# Substitutions in a minibinder against TrbC

The target is TrbC, a type-F conjugative transfer system pilin assembly protein from Herbaspirillum.

Target sequence: MKKILSLISLTLATHIAPNAEAQTSLYEGFRDPNANTVRAFIFVSTKLPDATLIALARDSRRAGVGLVLNGYVNNGPRGLEDTKSRVADINRACCGEGVANWQINPLLFQRYKINAVPAFVIAKGSGDKPNDYSKISGEMSLGNALKFFAQESAIPEIKKKSAEVYYRTFSDPR

Starting binder sequence: DYTNMNMMRPPDGDEIELELDYEDDDGDIKTVTATFDKKTGKFTLSGSDEVSIAKASVESDDNVLFFVIELKKNDD

Co-folded model of the target and the binder:
Amino acid sequence: MKKILSLISLTLATHIAPNAEAQTSLYEGFRDPNANTVRAFIFVSTKLPDATLIALARDSRRAGVGLVLNGYVNNGPRGLEDTKSRVADINRACCGEGVANWQINPLLFQRYKINAVPAFVIAKGSGDKPNDYSKISGEMSLGNALKFFAQESAIPEIKKKSAEVYYRTFSDPR
Amino acid sequence: DYTNMNMMRPPDGDEIELELDYEDDDGDIKTVTATFDKKTGKFTLSGSDEVSIAKASVESDDNVLFFVIELKKNDD
């Protein structure tokens, strides 16, 4: 089976105008191509309260961190479309003209042994060994999670990057 | 097969890199990079000879991209 962009996707692709300069993404915060290979994730469920998801989505966009879901919002035939709609509603509420980045990735839940949400993971390199990532779970802001990692992570690259992003993004007096 | 989904605004530049995950035969979770070329609409996969893209699509709605990418294991 080959790449398929001929479906409805081709029609939507022409909607992406040559205004390629219109958007920055999560790739700038924790994915600075000139600085490091540290990845950051916020694990969530669409069953969390809307206010919680909106706050996390807003903070995630500011810090360049992606949100991760374990699966579709339901197992029915509309699971994909209902998930797109749910995420779009949250993005509209959190971000105005901006958009938080979302993914559905149950393998990341499995890799980092996520059994409670929200959870926050920062990983270096492949991130698949205990010495390659830091994790905290619980209802807290991204700013507080980053502060925790900056203070308590045993991994120097994660401490440094967490402190840098926290200071730049969340400690601003105004 | 391993389905990865991502939703984002298009980042700056001509290409979008997506980090995709799959489970190998030992049960270990591995990460590969897919590159989507905004100009051609084509996906390429790099960093592994264990998997290839079985199916990939992108939808655009209000300048937001929604990717669905399925990986399959190679016979090699």

All structures here are predictions, and every effect on binding is computed from them rather than measured.

## Step 1: M5I and N6F

In binder strand 1, M5 rests against target L80 and I104, while N6 grazes W102 and Q103. Predicted affinity rises sharply, and this becomes the parent sequence. I5 keeps methionine's contacts, including a backbone hydrogen bond with I104, and adds target Y72; F6 meets target L26 and Q103. Both residues suit a strand and probably bury more nonpolar surface, though their contributions cannot be separated.

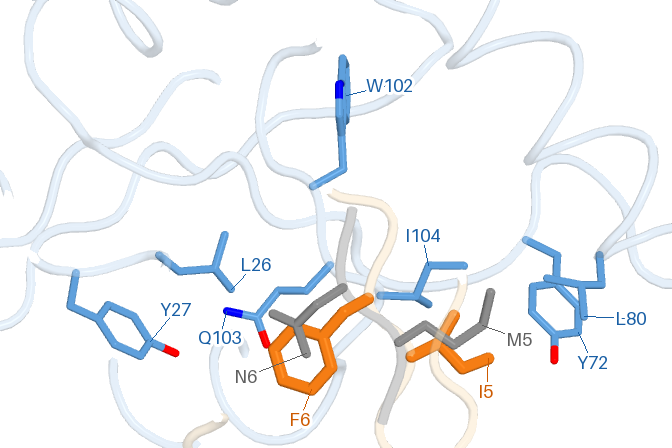
M5I and N6F near target Y72, L80, Q103 and I104, with old side chains gray, new ones orange and target residues blue. Here and below, any dashes link polar atoms that lie close in one sampled model; a bond that most other predictions lack is treated as absent in the text.

## Step 2: G27H and V58L

Binder G27, in strand 3, brushes target Q110; V58, in strand 5, has no consistent partner. The pair is predicted to be tolerated, without gain, so the parent sequence stays. Neither new side chain engages the target steadily.

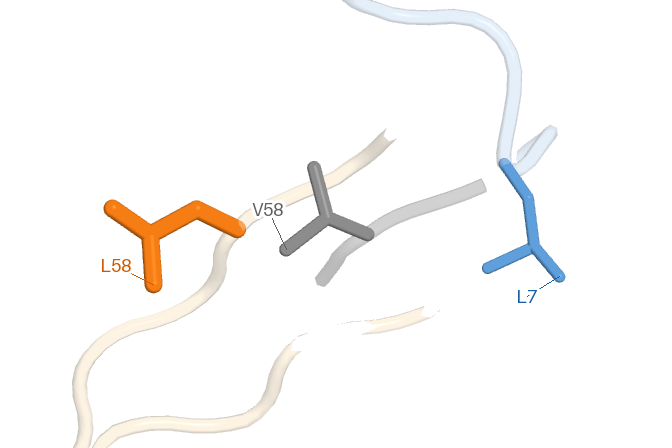
V58L with target L7.

## Step 3: R9P, I29V and V64T

Binder loop residue R9 touches target V99 and N101, near positively charged R61. I29, in strand 3, lies against target L107, Q110 and R111, and V64, in strand 6, against V99. The combination is computed to be favorable and is carried forward. P9 sits on V99 and N101, V29 retains isoleucine's contacts, and T64 only skims V99. Relief of charge repulsion may help, as may a new salt bridge from binder E19 to target R31.

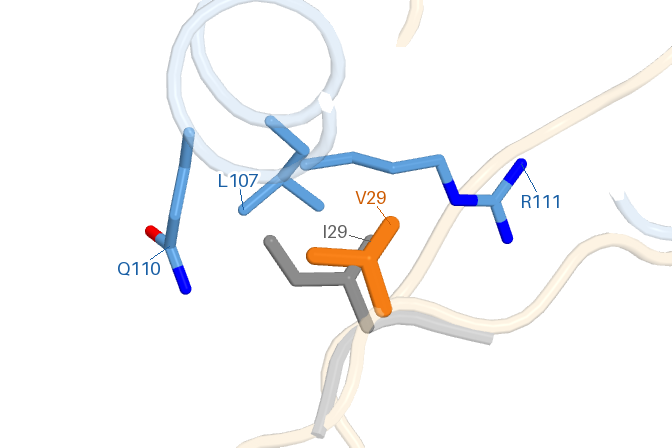
I29V beside target L107, Q110 and R111.

## Step 4: P11S, V29E and K30N

Binder loop residue P11 contacts target T24, V29 covers L107, Q110 and R111, and K30 grazes R111 and D128. The variant comes out behind in the prediction and is dropped. S11 releases T24, and N30 remains marginal. E29 forms a salt bridge with R111 but loses L107, Q110 and a backbone hydrogen bond to R111, plausibly a poor trade.

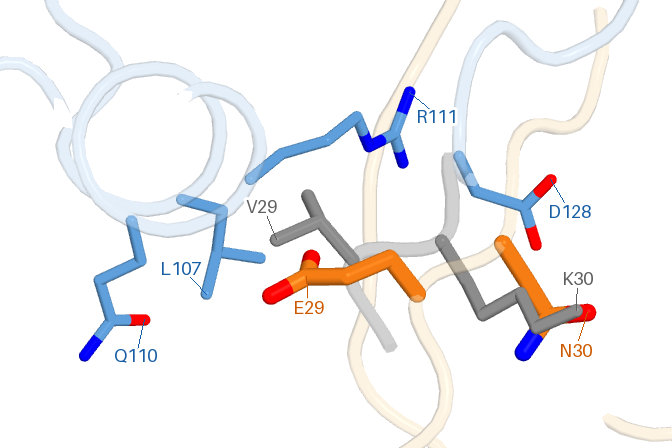
V29E and K30N with target L107, Q110, R111 and D128.

## Step 5: M7W and M8I

In binder strand 1, M7 nestles among target K84, V87, W102 and I104, while M8 skims V99 through N101. Predicted affinity falls, leaving the parent sequence in place. W7 keeps the same partners and I8 stays peripheral, but binder I5 loses target L80. The bulky indole may displace the strand.

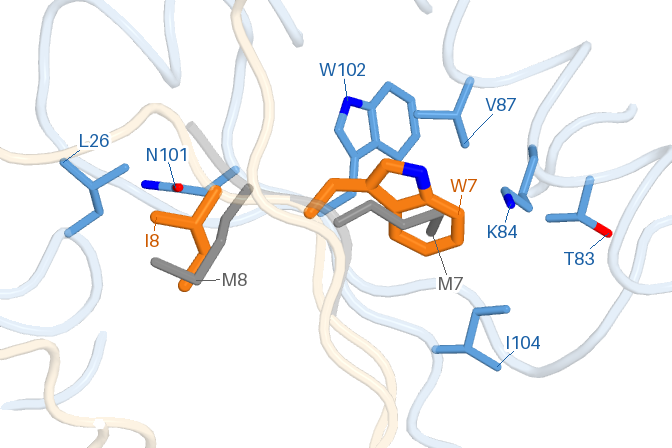
M7W and M8I among target K84, V87, N101, W102 and I104.

## Step 6: M7F, V29A and E59A

Binder M7 lies by target V87 and W102, V29 covers L107, and E59, in strand 5, forms a salt bridge with K84. This set is computed to be unfavorable and is not kept. F7 retains methionine's partners, yet binder I5 again loses target L80, suggesting that rings fit poorly at position 7. A29 gives up L107 and Q110, and A59 cannot pair with K84. New polar contacts elsewhere apparently fail to compensate.

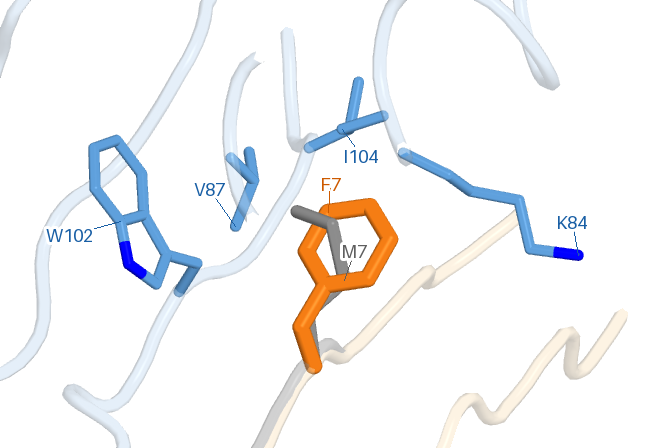
M7F near target K84, V87, W102 and I104, with the old binder laid onto the new pose.

## Step 7: P11Y, D12L and G27Q

Binder P11 rests on target T24, neighboring D12 brushes A20 and T24, and G27 grazes Q110. Predicted affinity is essentially unchanged, and the parent sequence stands. Y11 and Q27 keep the earlier contacts, while L12 reaches target N19, which seems to add little.

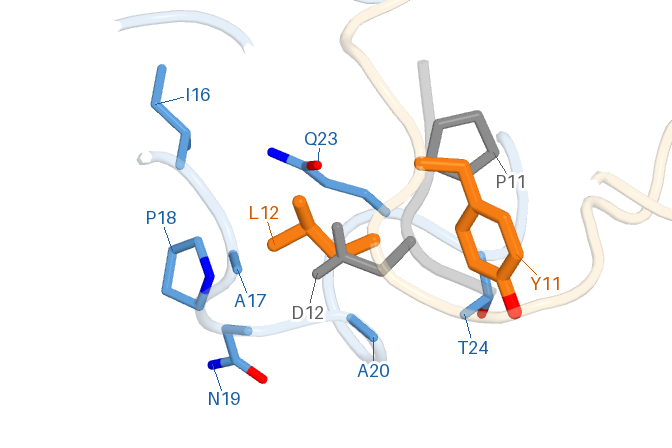
P11Y and D12L near target N19, A20 and T24.

## Step 8: D12H, K30E and F66L

Binder D12 and K30 make glancing contacts around target T24 and R111, respectively; F66, in strand 6, leans on K84. The variant comes out level in the prediction and is not adopted. H12 hydrogen-bonds to T24, E30 stays marginal, and L66 largely withdraws from K84. Binder E17 and E19 lose salt bridges to target R31, so gains and losses may cancel.

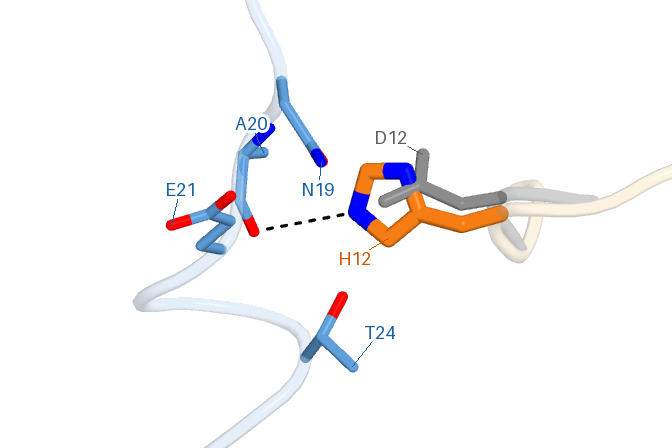
D12H near target A20 and T24, with the old binder superposed on the new pose.

## Step 9: M8H, D12H and D21M

Binder M8 and D12 touch the target lightly. D21, in strand 2, pairs with target R39, hydrogen-bonds to N105 and contacts L107 and L108. The substitutions are predicted to be severely damaging and are discarded. H8 reaches target Y27, and H12 stays peripheral. M21 loses both polar interactions and leans on target R111, while binder V29 no longer packs against Q110 or R111. A long nonpolar side chain may crowd this partly polar site.

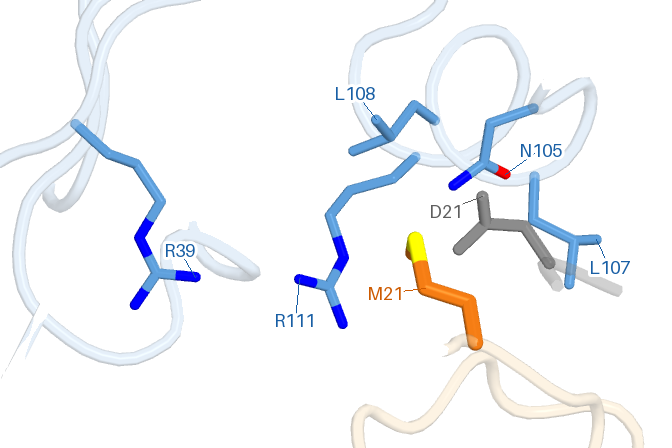
D21M among target R39, N105, L107, L108 and R111.

## Step 10: F6W and T64G

Binder F6 lies against target Q103, and T64 skims V99. By the model, this variant is far less likely to bind, so the parent sequence remains. W6 adds target N101 and G64 still brushes V99, but binder I5 loses target L80. The larger ring may shift strand 1, or glycine may loosen strand 6; the contacts alone hardly explain so large a drop.

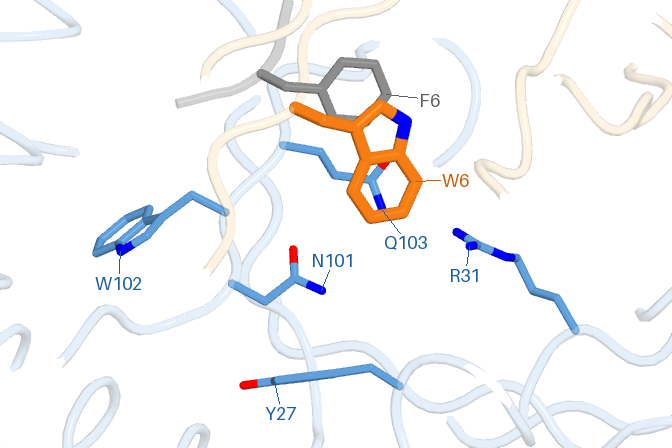
F6W beside target N101, W102 and Q103.

## Step 11: I5L and T31E

Binder I5 contacts target Y72, L80 and I104; T31, in strand 3, hydrogen-bonds to R39 and R111. Predicted affinity falls steeply, and the pair is set aside. L5 loses Y72, and binder M7 loses target K84. E31 forms a salt bridge with R39 but releases R111. Leucine's different branching may fit the hydrophobic patch poorly, although neither substitution is isolated.

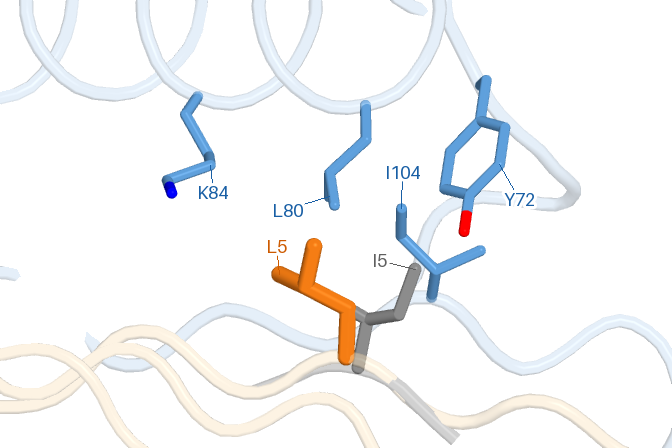
I5L near target Y72, L80 and I104, with the old binder overlaid on the new pose.

## Step 12: P9M, P11S and E59D

Binder P9 sits on target V99 and N101, P11 touches T24, and E59 pairs with K84. The trio comes out far behind in the prediction and is dropped. M9 still reaches V99 and makes a backbone hydrogen bond to N101, S11 only grazes T24, and D59 loses the salt bridge. Aspartate may be too short, and removing both prolines probably loosens the loop.

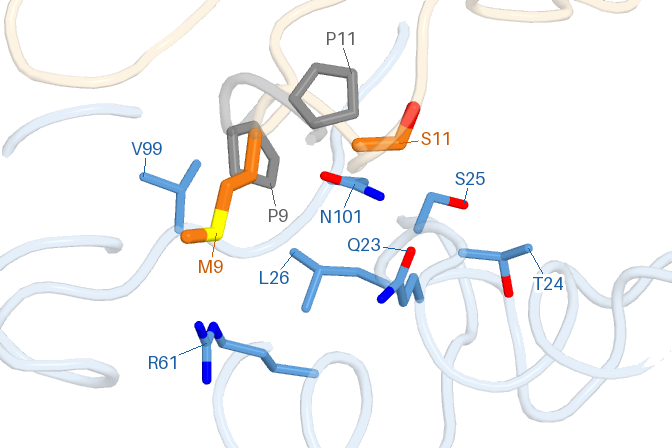
P9M and P11S with target T24, V99 and N101.

## Step 13: I5Q, F6E and P10D

Binder I5 occupies the patch of target Y72, L80 and I104, F6 covers Q103, and loop residue P10 brushes Q23. The change is computed to be strongly unfavorable and is not retained. Q5 and E6 hydrogen-bond to target Y72 and N101, respectively, while D10 finds no steady partner. Nonpolar packing disappears at position 5 and thins at binder M7, and the new bonds seem a poor replacement.

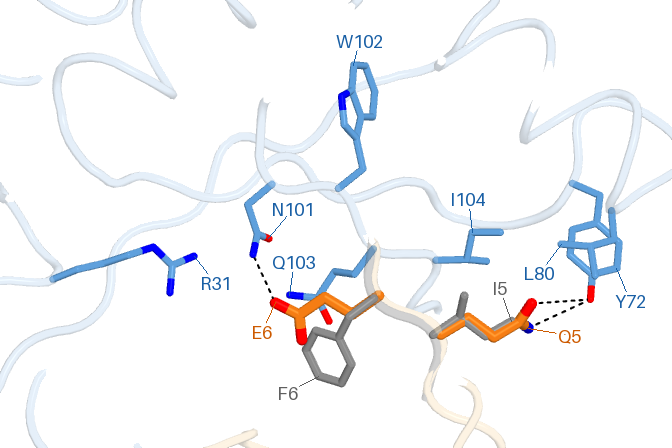
I5Q and F6E near target Y72, N101, Q103 and I104, with the old binder placed on the new pose.

## Step 14: D21S, E23L and T31E

Binder D21 engages target R39, N105, L107 and L108. E23, also in strand 2, hydrogen-bonds to target Q110, and T31 to R39 and R111. Together the substitutions are predicted to be advantageous, and they enter the parent sequence. S21 keeps N105 and L107, L23 settles against L107, and E31 forms salt bridges with both arginines.

T31E fares differently than in step 11, so context appears to matter. With binder positions 19 and 21 no longer paired with R39, E31 may face less competition from other acidic groups.

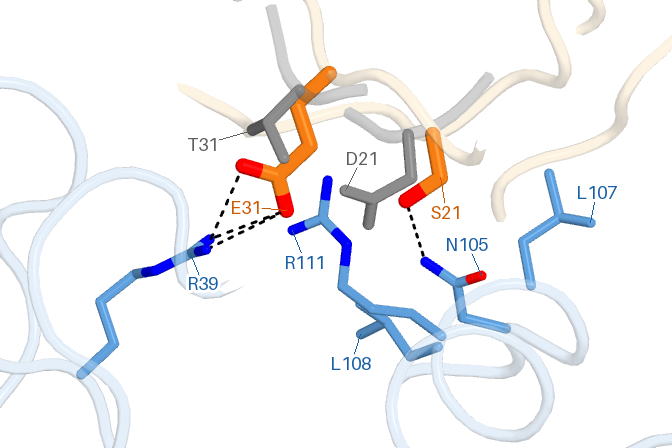
D21S and T31E among target R39, N105, L107 and R111.

## Step 15: E19D and K30R

Binder E19, in strand 2, now lacks a steady partner, and K30 grazes target R111. The pair is computed to be neutral, leaving the parent sequence unchanged. D19 forms salt bridges with target R31 and R39, and R30 with target D128. These may only repay the cost of shedding water from the charges.

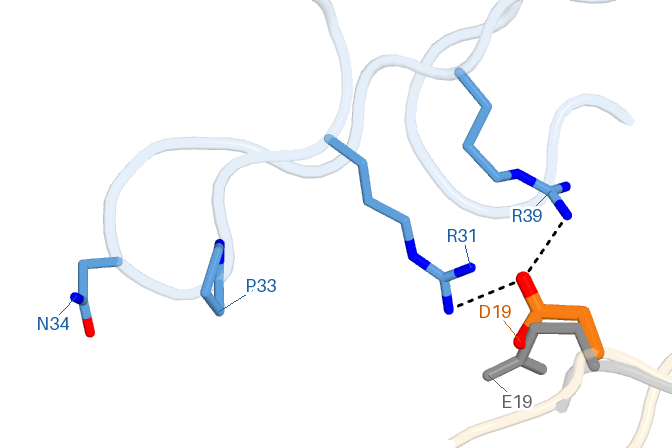
E19D near target R31 and R39.

## Step 16: I5L, P9S and V68A

Binder I5 spans target Y72, L80 and I104, P9 rests on V99 and N101, and V68, in strand 6, brushes L80. Binding is much less likely, by the model, and the variant is discarded. L5 this time loses L80, S9 makes only faint contact, and A68 disengages. In neither appearance does leucine reach both Y72 and L80, suggesting that isoleucine's shape matters.

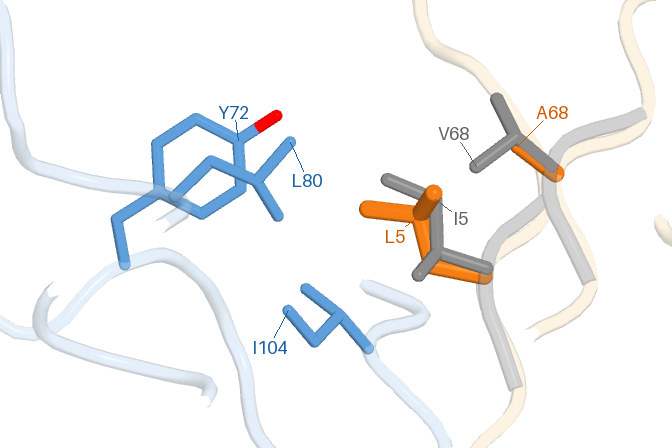
I5L and V68A near target Y72, L80 and I104, with the old binder laid onto the new pose.

## Step 17: M8Q, P9Y and N63I

Binder M8 skims target V99 through N101, P9 contacts V99 and N101, and loop residue N63 hydrogen-bonds to the backbone of target E97. The set is predicted to be damaging and is not kept. Q8 meets target N101, Y9 reaches Q23 and V99, and I63 trades its hydrogen bond for contact with A17, G98 and V99. Losing that bond and proline's rigidity may outweigh the added packing.

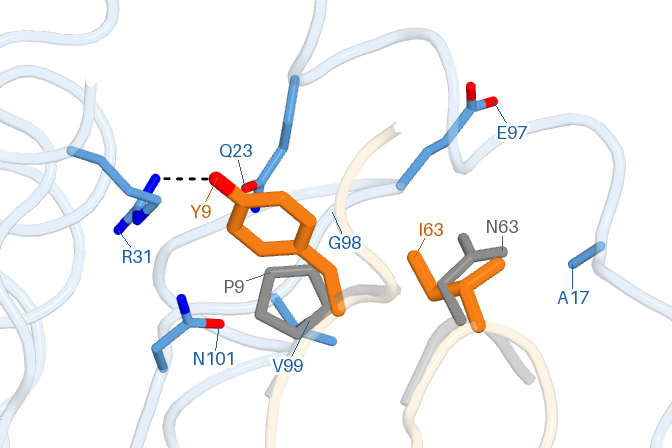
P9Y and N63I near target Q23, E97, V99 and N101, with the old binder superposed on the new pose.

## The resulting design

The best design comes from step 14 and carries M5I, N6F, R9P, D21S, E23L, I29V, T31E and V64T. It comes out far ahead of the start in the prediction, with a confidently modelled interface.

Final binder sequence: DYTNIFMMPPPDGDEIELELSYLDDDGDVKEVTATFDKKTGKFTLSGSDEVSIAKASVESDDNTLFFVIELKKNDD

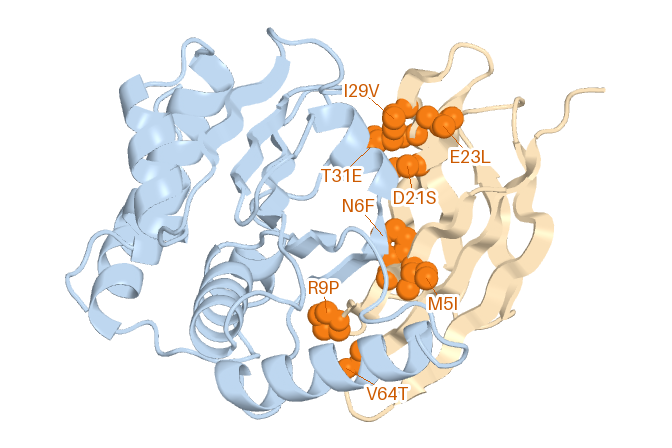
The whole final complex, with the target pale blue, the binder pale orange and side chains that differ from the start as orange spheres.

## What TrbC wants from a binder

The predictions favor a binder strand that pairs its backbone with target W102 and I104 and presents well-fitted hydrophobic side chains: isoleucine at 5 for target Y72, L80 and I104, phenylalanine at 6 for Q103, and flexible methionine at 7 for K84, V87, W102 and I104. Proline at 9 follows, against target V99 and N101.

Around target L107, they favor nonpolar binder residues at 23 and 29, a small hydrogen-bonding residue at 21 for target N105 and, in that company, glutamate at 31 for target R39 and R111. Binder E59 and F66 add support at target K84, as does binder N63 at the E97 backbone.

Because substitutions come in groups, individual preferences remain inferences. The predictions disfavor designs with leucine or glutamine at 5, tryptophan or glutamate at 6, aromatic rings at 7, replacements for proline at 9, methionine at 21, alanine or glutamate at 29, or shorter side chains at 59. Extra contacts from binder positions 12, 19 and 30 do not reliably bring a computed gain.